How can a small helical binder grip a surface that mixes oily side chains with charged and polar ones? It must cover the former without stranding the latter away from water or a partner. The target here is a CARD domain-containing protein from the sponge Amphimedon queenslandica, and the binder has 90 residues. All structures and binding effects below are computed predictions, not measurements.

Target sequence: NPKDILRTHSDKLVHAISVNLYNVTDALYAKELIPQQTKDEVHVQGVADNKKASNLVYVLEGQLESSLNPEQYLIDICHVLINQQHRTLTDIATSILHQLGECVCVYIISDQYSHYISIH

Starting binder: QISPEILEFARKQGSKMYDFRDDFIEEAEKTSESEEEAEEKIDRVYDIYLELLGKFKTKVKEALENGASDEEIEQLITDFFQDFFEEVQQ

Folding the sequences together gives this model.
Amino acid sequence: NPKDILRTHSDKLVHAISVNLYNVTDALYAKELIPQQTKDEVHVQGVADNKKASNLVYVLEGQLESSLNPEQYLIDICHVLINQQHRTLTDIATSILHQLGECVCVYIISDQYSHYISIH
Amino acid sequence: QISPEILEFARKQGSKMYDFRDDFIEEAEKTSESEEEAEEKIDRVYDIYLELLGKFKTKVKEALENGASDEEIEQLITDFFQDFFEEVQQ
């Protein structure tokens, strides 16, 4: 169950995201995984980064709940996290992918094929 | 296109690696004299994983640019997992 899987990791995810908050937020927005309002709220001054990270994860949980394909949505989030090249984010994303029965190598191969085809 | 057999092979190998990770964490926590010692052991495994994953991405990119066959991609997958298990055991 993607919702339960994300909830299991949410505390760790809040802490890990807060260290790299703006890059993660911008990457999620670029992949259309969060609305612009959420991106704008993260960039507001005067709010602690861990509070912003907590709100971001809350938004991810809500988006997952309303998604037509929750499994794919969660996979897409994991790919954004892995692309940050940050140890803790990659560990969390890898654990989520494993619980979904997926492998990061499959994503990497598919991503490289898509990039190669678009160039040629 | 990547054959379904290669994707399934990768998923099976990934599952074995993830199961090893879970077993390794459990053993490290059980056998270490402190949480700090356990964390060091676990961190080393993740460092190996991240390093090899980065190399894998580069190798796949270069292989595709050079017109690699499906068999060559499967060998890169095999090499990634073999290298991981070999390095973790050192």
């Amino acid at each position: 169950n993607p919702k339960d899987i994300l909830r299991t990791h949410s505390d760790k995810l809040v802490h890990a995201i807060s260290v790299n908050l703006y890059n993660v937020t911008d990457a999620l927005y670029a992949k259309e995984l969060i609305p612009q309002q959420t991106k704008d709220e993260v960039h507001v001054q005067g709010v602690a980064d861990n509070k912003k990270a907590s709100n971001l994860v809350y938004v991810l949980e809500g988006q997952l709940e309303s998604s037509l394909n929750p499994e794919q949505y969660l996979i897409d989030i994991c790919h954004v996290l892995i692309n940050q090249q940050h140890r803790t984010l990659t560990d969390i994303a890898t654990s989520i992918l494993h619980q979904l029965g997926e492998c990061v190598c499959v994503y990497i191969i598919s991503d490289q094929y898509s990039h190669y085809i678009s160039i040629h | 296109q990547i054959s379904p057999e290669i994707l399934e092979f990768a998923r099976k190998q990934g599952s074995k690696m993830y199961d090893f990770r879970d077993d390794f964490i459990e053993e490290a926590e059980k056998t270490s004299e402190s949480e700090e010692e356990a964390e060091e052991k676990i961190d080393r495994v993740y460092d190996i994983y991240l390093e090899l994953l980065g190399k894998f991405k580069t190798k796949v990119k270069e292989a595709l640019e050079n017109g690699a066959s499906d068999e060559e991609i499967e060998q890169l997958i095999t090499d990634f997992f073999q290298d991981f298990f070999e390095e973790v055991q050192q």

Every swap is made in the binder. Each mutant is built on, and compared with, the reference: the best design so far, initially the starting binder.

## Position 50

L50, in helix 2, rests against target R87 and T90. What does L50->F do?

Result: The mutant is expected to be a stronger binder and becomes the reference. F50 lies against target Q85 and T90, and its broad ring probably covers this patch better. Nearby contacts rearrange: binder I42 reaches target R87, while binder D47 loses its salt bridge there.

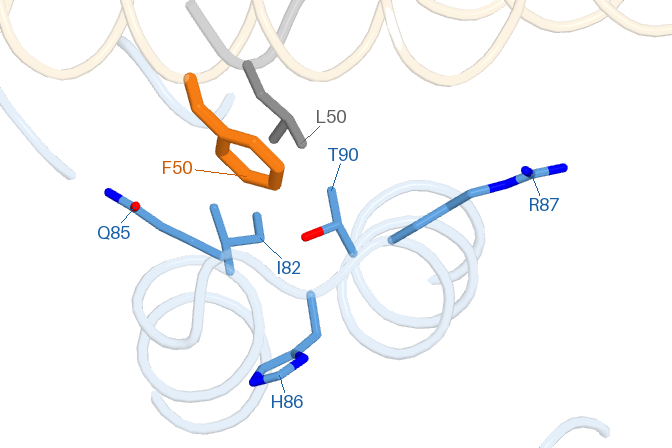
L50->F beside target Q85, R87 and T90, with the old side chain gray, the new one orange and target residues blue. The close-ups each come from a single predicted structure, whose polar contacts are dashed; the description keeps to bonds found in a majority of the models.

## Positions 1 and 39

Q1, at the N-terminus, grazes target Y113, and E39, in helix 2, grazes target R87. How does Q1->G/E39->D fare?

Result: A stronger binder is expected, and both swaps join the reference. G1 still only brushes Y113, but D39 forms a salt bridge with R87. The shorter acid may position its charge better, though neither swap is tested alone.

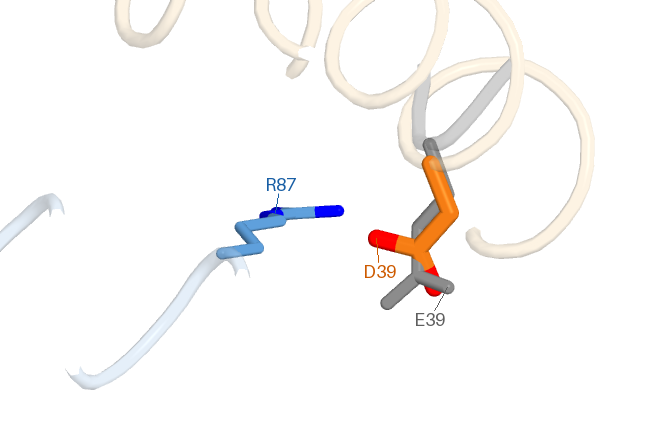
E39->D beside target R87.

## Positions 2 and 50

I2, in the N-terminal loop, contacts target I109 and Y113, while F50 covers target Q85, H86 and T90. What follows from I2->F/F50->T?

Result: This mutant is expected to be a far weaker binder. The binder shifts position, F2 lands on target C103, and T50 finds no lasting contact. Two separate footholds change together, so either swap could be responsible.

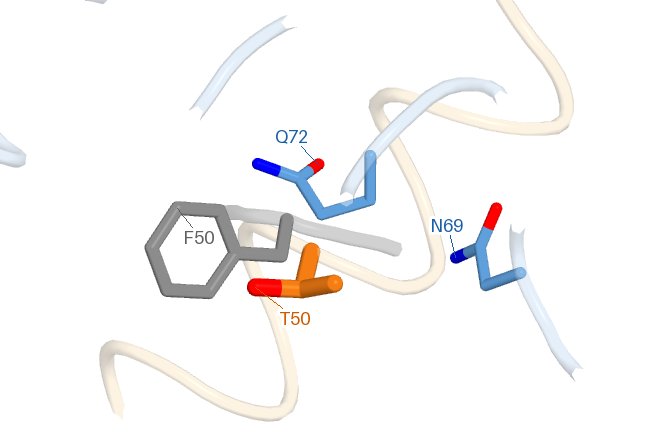
F50->T near target N69 and Q72, with the old binder overlaid on the new pose.

## Position 15

S15, in helix 1, only skims target H98. What about S15->F?

Result: The mutant is expected to bind about as well as the reference, which stays. F15 settles against target G101, a contact that seems to add little.

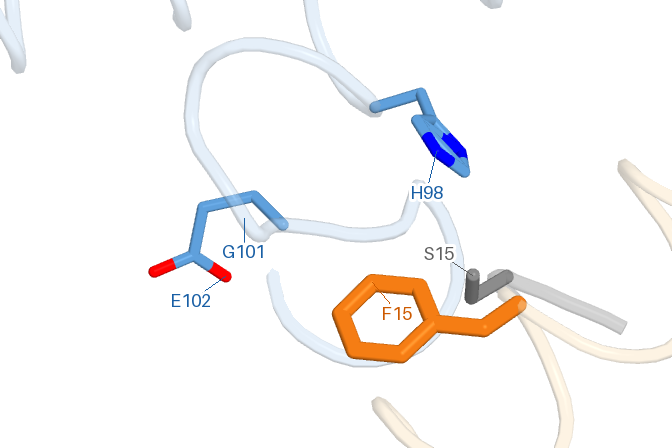
S15->F near target H98, G101 and E102.

## Position 57

K57, in helix 2, leans on target I108. How does K57->W compare?

Result: Expect a much weaker binder. W57 keeps I108 and adds target Q112, so the contacts do not explain the decline. A rigid indole may fit this spot less well than flexible, charged lysine.

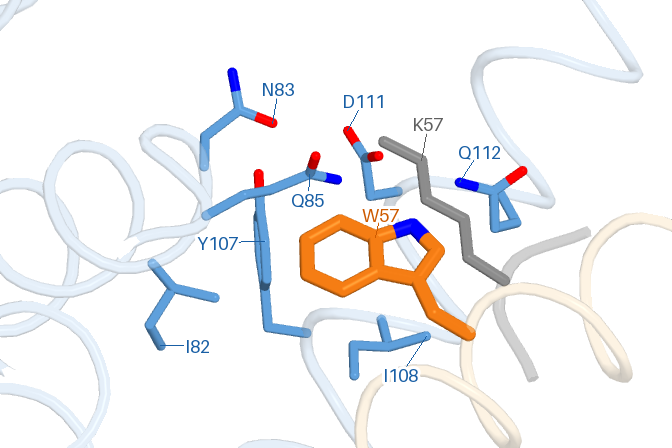
K57->W near target I108 and Q112.

## Position 49

Y49, in helix 2, sits against target T90. What happens when Y49->F removes its hydroxyl?

Result: The mutant is expected to be a weaker binder. F49 touches target T90 and V104, while binder Y18 leaves target S95. The hydroxyl may suit these partly polar surroundings, although it has no steady hydrogen bond to the target in the reference.

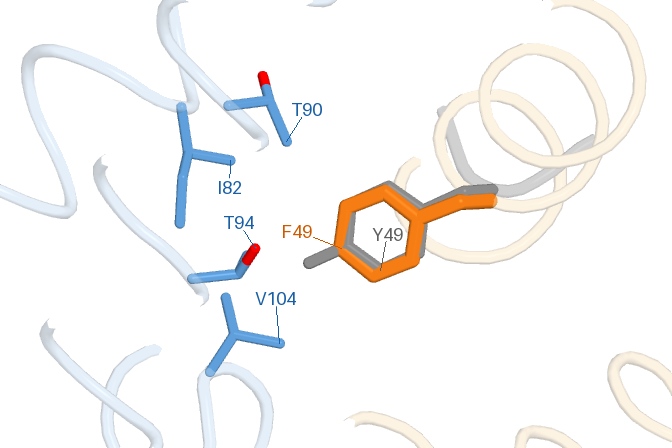
Y49->F near target T90, T94 and V104.

## Position 10

A10, in helix 1, lightly touches target C103 and V106. What is the effect of A10->G?

Result: An equally good binder is expected, and the reference is unchanged. G10 makes the same glancing contacts, suggesting that the methyl group contributes little.

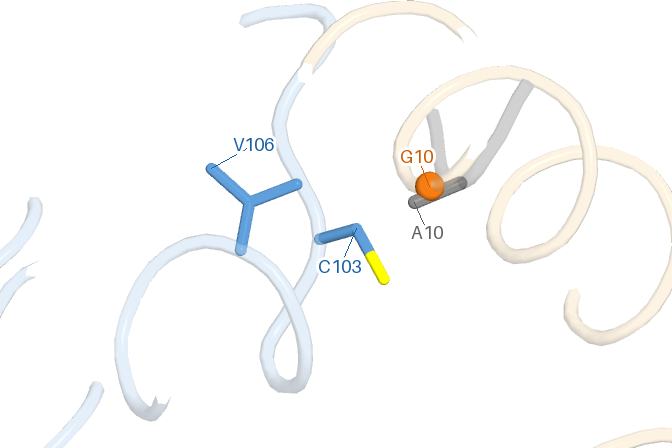
A10->G beside target C103 and V106.

## Position 11

R11, in helix 1, forms a salt bridge with target E102. How does R11->F fare?

Result: It is expected to be a far weaker binder. F11 rests on target H98 and G101, but a neutral ring cannot pair with the acid, which is the likely cost. Binder Y18 also loses contact with target T94.

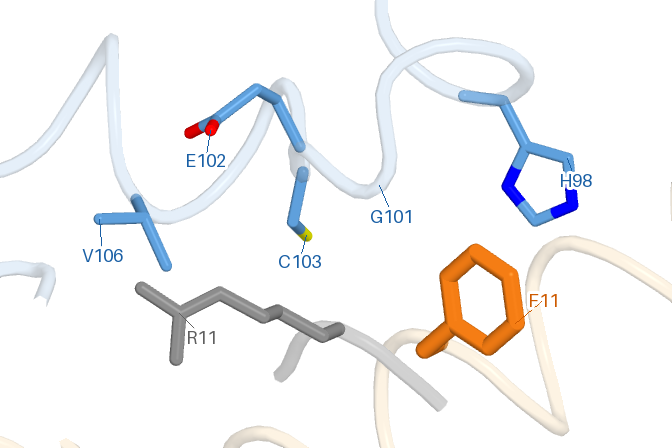
R11->F near target H98, G101 and E102.

## Position 39

D39 makes a salt bridge with target R87. What does D39->Y bring?

Result: A weaker binder is expected. Y39 lies against R87, but this packing apparently cannot replace the attraction between opposite charges.

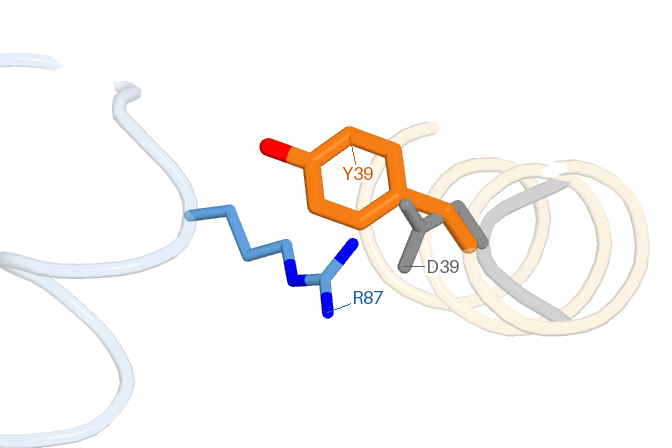
D39->Y beside target R87.

## Position 45

V45, in helix 2, has no consistent contact with the target. What comes of V45->M?

Result: This mutant is expected to be a stronger binder and takes over as the reference. M45 makes no consistent contact either, so the interface offers no explanation. Methionine favors helices more than valine does and might steady the binder itself.

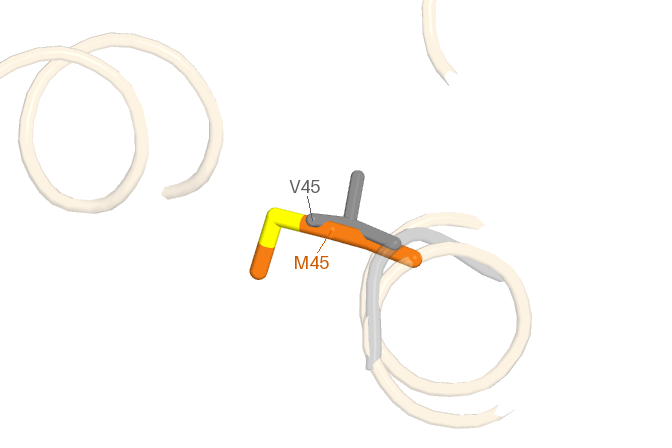
V45->M, with no target residue close enough to draw.

## Positions 18 and 64

Y18, in helix 1, covers target T94, S95 and H98 and hydrogen-bonds to S95. L64, in helix 2, contacts target Q112 and Y113. How does Y18->M/L64->V compare?

Result: The pair is expected to give a much weaker binder. Both new side chains keep their neighbors, but the hydrogen bond from position 18 disappears, as does the bridge from binder D39 to target R87. Losing the ring or shortening position 64 could each loosen the fit.

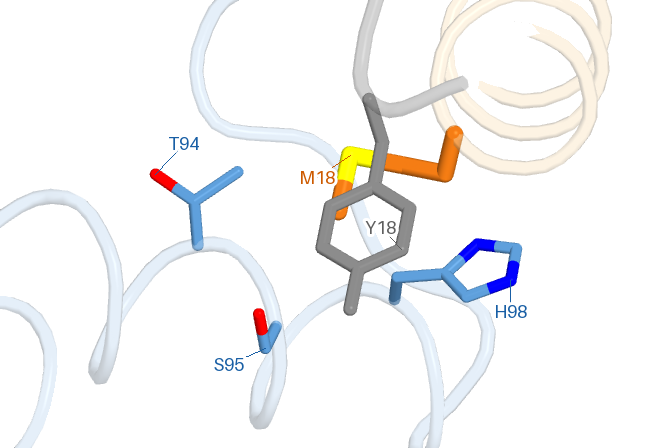
Y18->M beside target T94, S95 and H98.

## Position 46

Y46, in helix 2, lies across target R87, T90 and D91 and hydrogen-bonds to D91. What does Y46->N do?

Result: The mutant is expected to be a far weaker binder. N46 only grazes R87 and D91. Asparagine can form hydrogen bonds, but it seems too short to supply either tyrosine's bond or its packing.

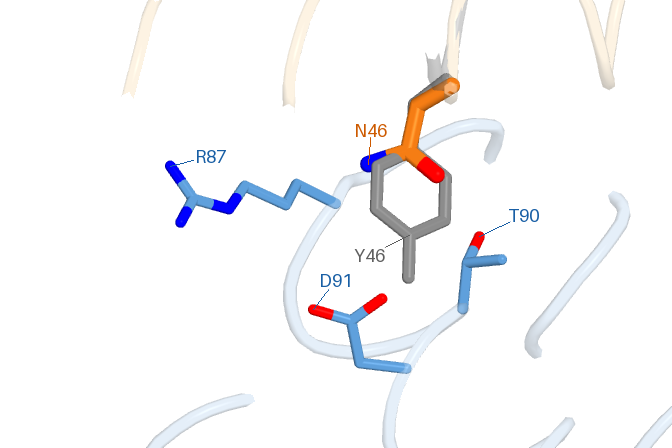
Y46->N near target R87, T90 and D91.

## Positions 49 and 77

Y49 contacts target T90, and I77, in helix 3, contacts target I109. What about Y49->F/I77->V?

Result: The expectation is a weaker binder. F49 again reaches target V104 as well as T90, while the smaller V77 hardly meets I109. Y49->F was unfavorable alone, so the share due to I77->V is unclear.

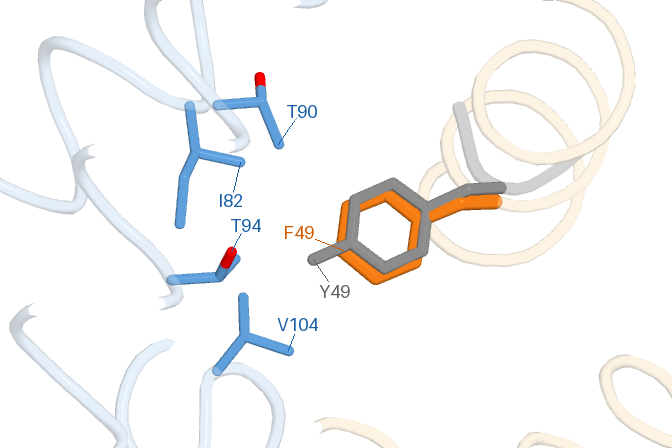
Y49->F near target T90, T94 and V104.

## Position 56

F56, in helix 2, nestles against target C105, I108 and I109. What happens when F56->Y adds a hydroxyl?

Result: A far weaker binder is expected, and the complex can no longer be modelled with confidence. The hydroxyl would probably crowd this oily patch and be buried without a good partner.

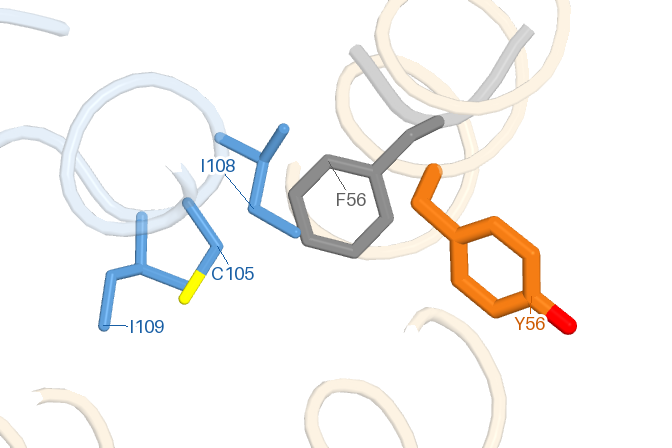
F56->Y with target C105, I108 and I109.

## Position 18

Y18 spans target T94, S95 and H98, with a hydrogen bond to S95. What follows from Y18->D?

Result: This is expected to be a much weaker binder. D18 merely brushes target T94, H98 and E102, and binder L7, R11 and Y49 lose packing too. As with methionine, the missing ring may matter, and aspartate also brings negative charge near E102.

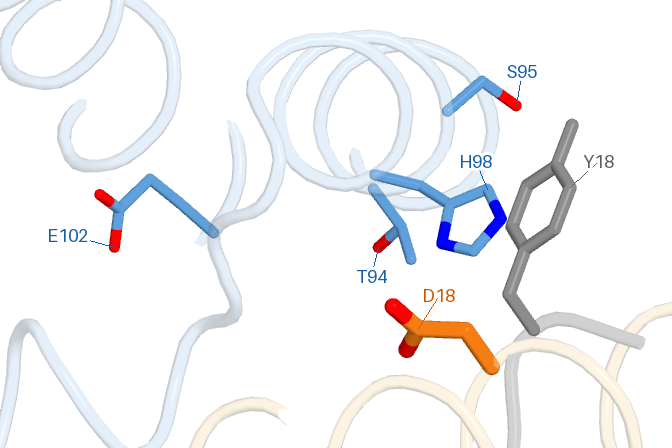
Y18->D near target T94, S95, H98 and E102.

## Position 11 with lysine

R11 both lies against target E102 and forms a salt bridge with it. How does R11->K fare?

Result: Expect a weaker binder, though the decline is smaller than with phenylalanine. K11 keeps the bridge but loses the packing, suggesting that both the charge and arginine's broad, flat tip count.

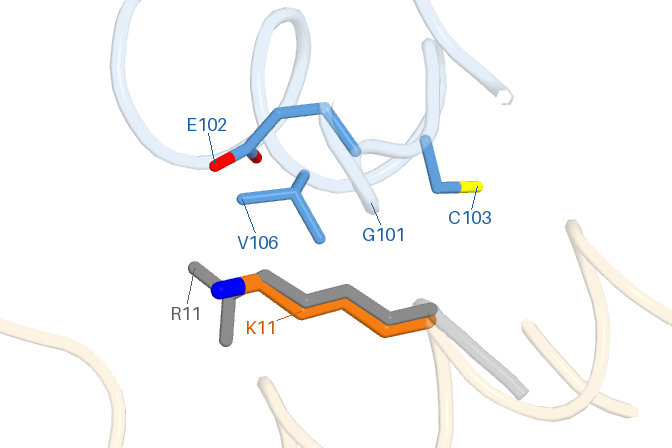
R11->K near target E102 and V106.

## Position 60

V60, in helix 2, touches target I109 and Q112. What is the effect of V60->Q?

Result: The mutant is expected to be a weaker binder. Q60 touches the same pair, but its polar amide probably suits I109 less well. Nearby, binder I2 loses target Y113 and binder K57 loses target Q112.

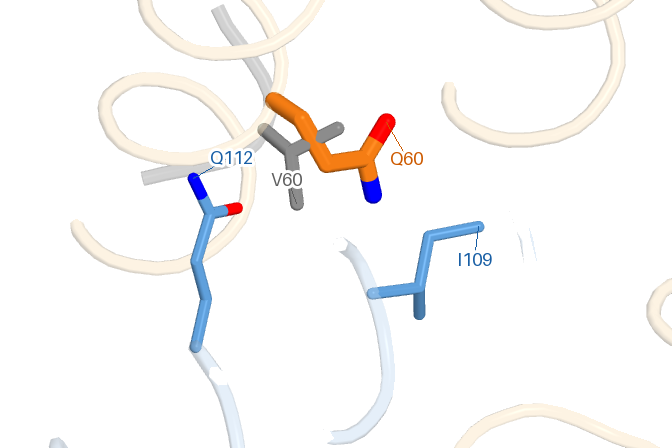
V60->Q beside target I109 and Q112.

## Position 53

L53, in helix 2, rests on target V104 and I108. How does L53->I compare?

Result: It is expected to be neither a stronger nor a weaker binder, so the reference stands. I53 only skims target I82, V104 and I108. New contacts elsewhere, including binder F81 with target C103, may compensate.

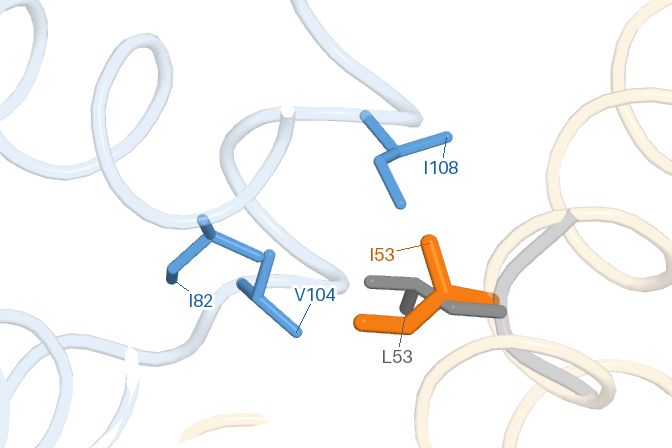
L53->I near target I82, V104 and I108.

## What this target wants

The best design carries Q1->G/E39->D/V45->M/L50->F and is expected to be a far stronger binder than the starting one.

Final binder: GISPEILEFARKQGSKMYDFRDDFIEEAEKTSESEEEADEKIDRMYDIYFELLGKFKTKVKEALENGASDEEIEQLITDFFQDFFEEVQQ

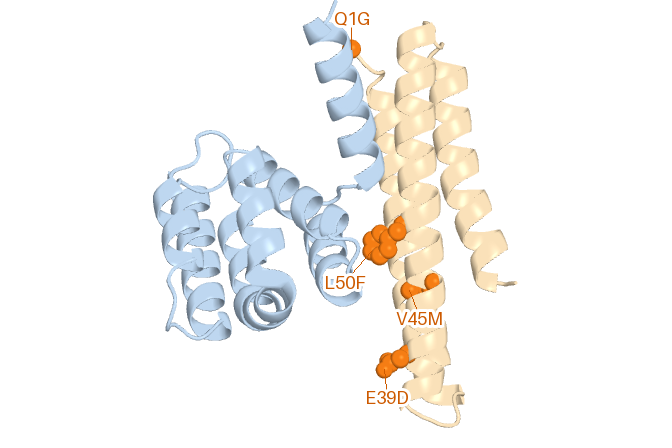
The final complex, with the target pale blue, the binder pale orange and side chains that differ from the start as orange spheres.

The predictions favor nonpolar side chains over target C105, I108 and I109, notably binder F56 and V60, with either leucine or isoleucine at nearby position 53. On the more polar stretch from target Q85 to H98, they favor aromatic rings: tyrosines at binder positions 18, 46 and 49, and phenylalanine at 50. Target charges are best met by opposite ones, with binder R11 facing E102 and binder D39 facing R87. Methionine is preferred to valine at binder position 45, away from the interface.

The predictions argue against polar groups at binder positions 56 and 60, small replacements for the tyrosines, aromatic rings in place of the tested salt bridges, and tryptophan at 57. Extra contacts alone do not make a stronger predicted binder.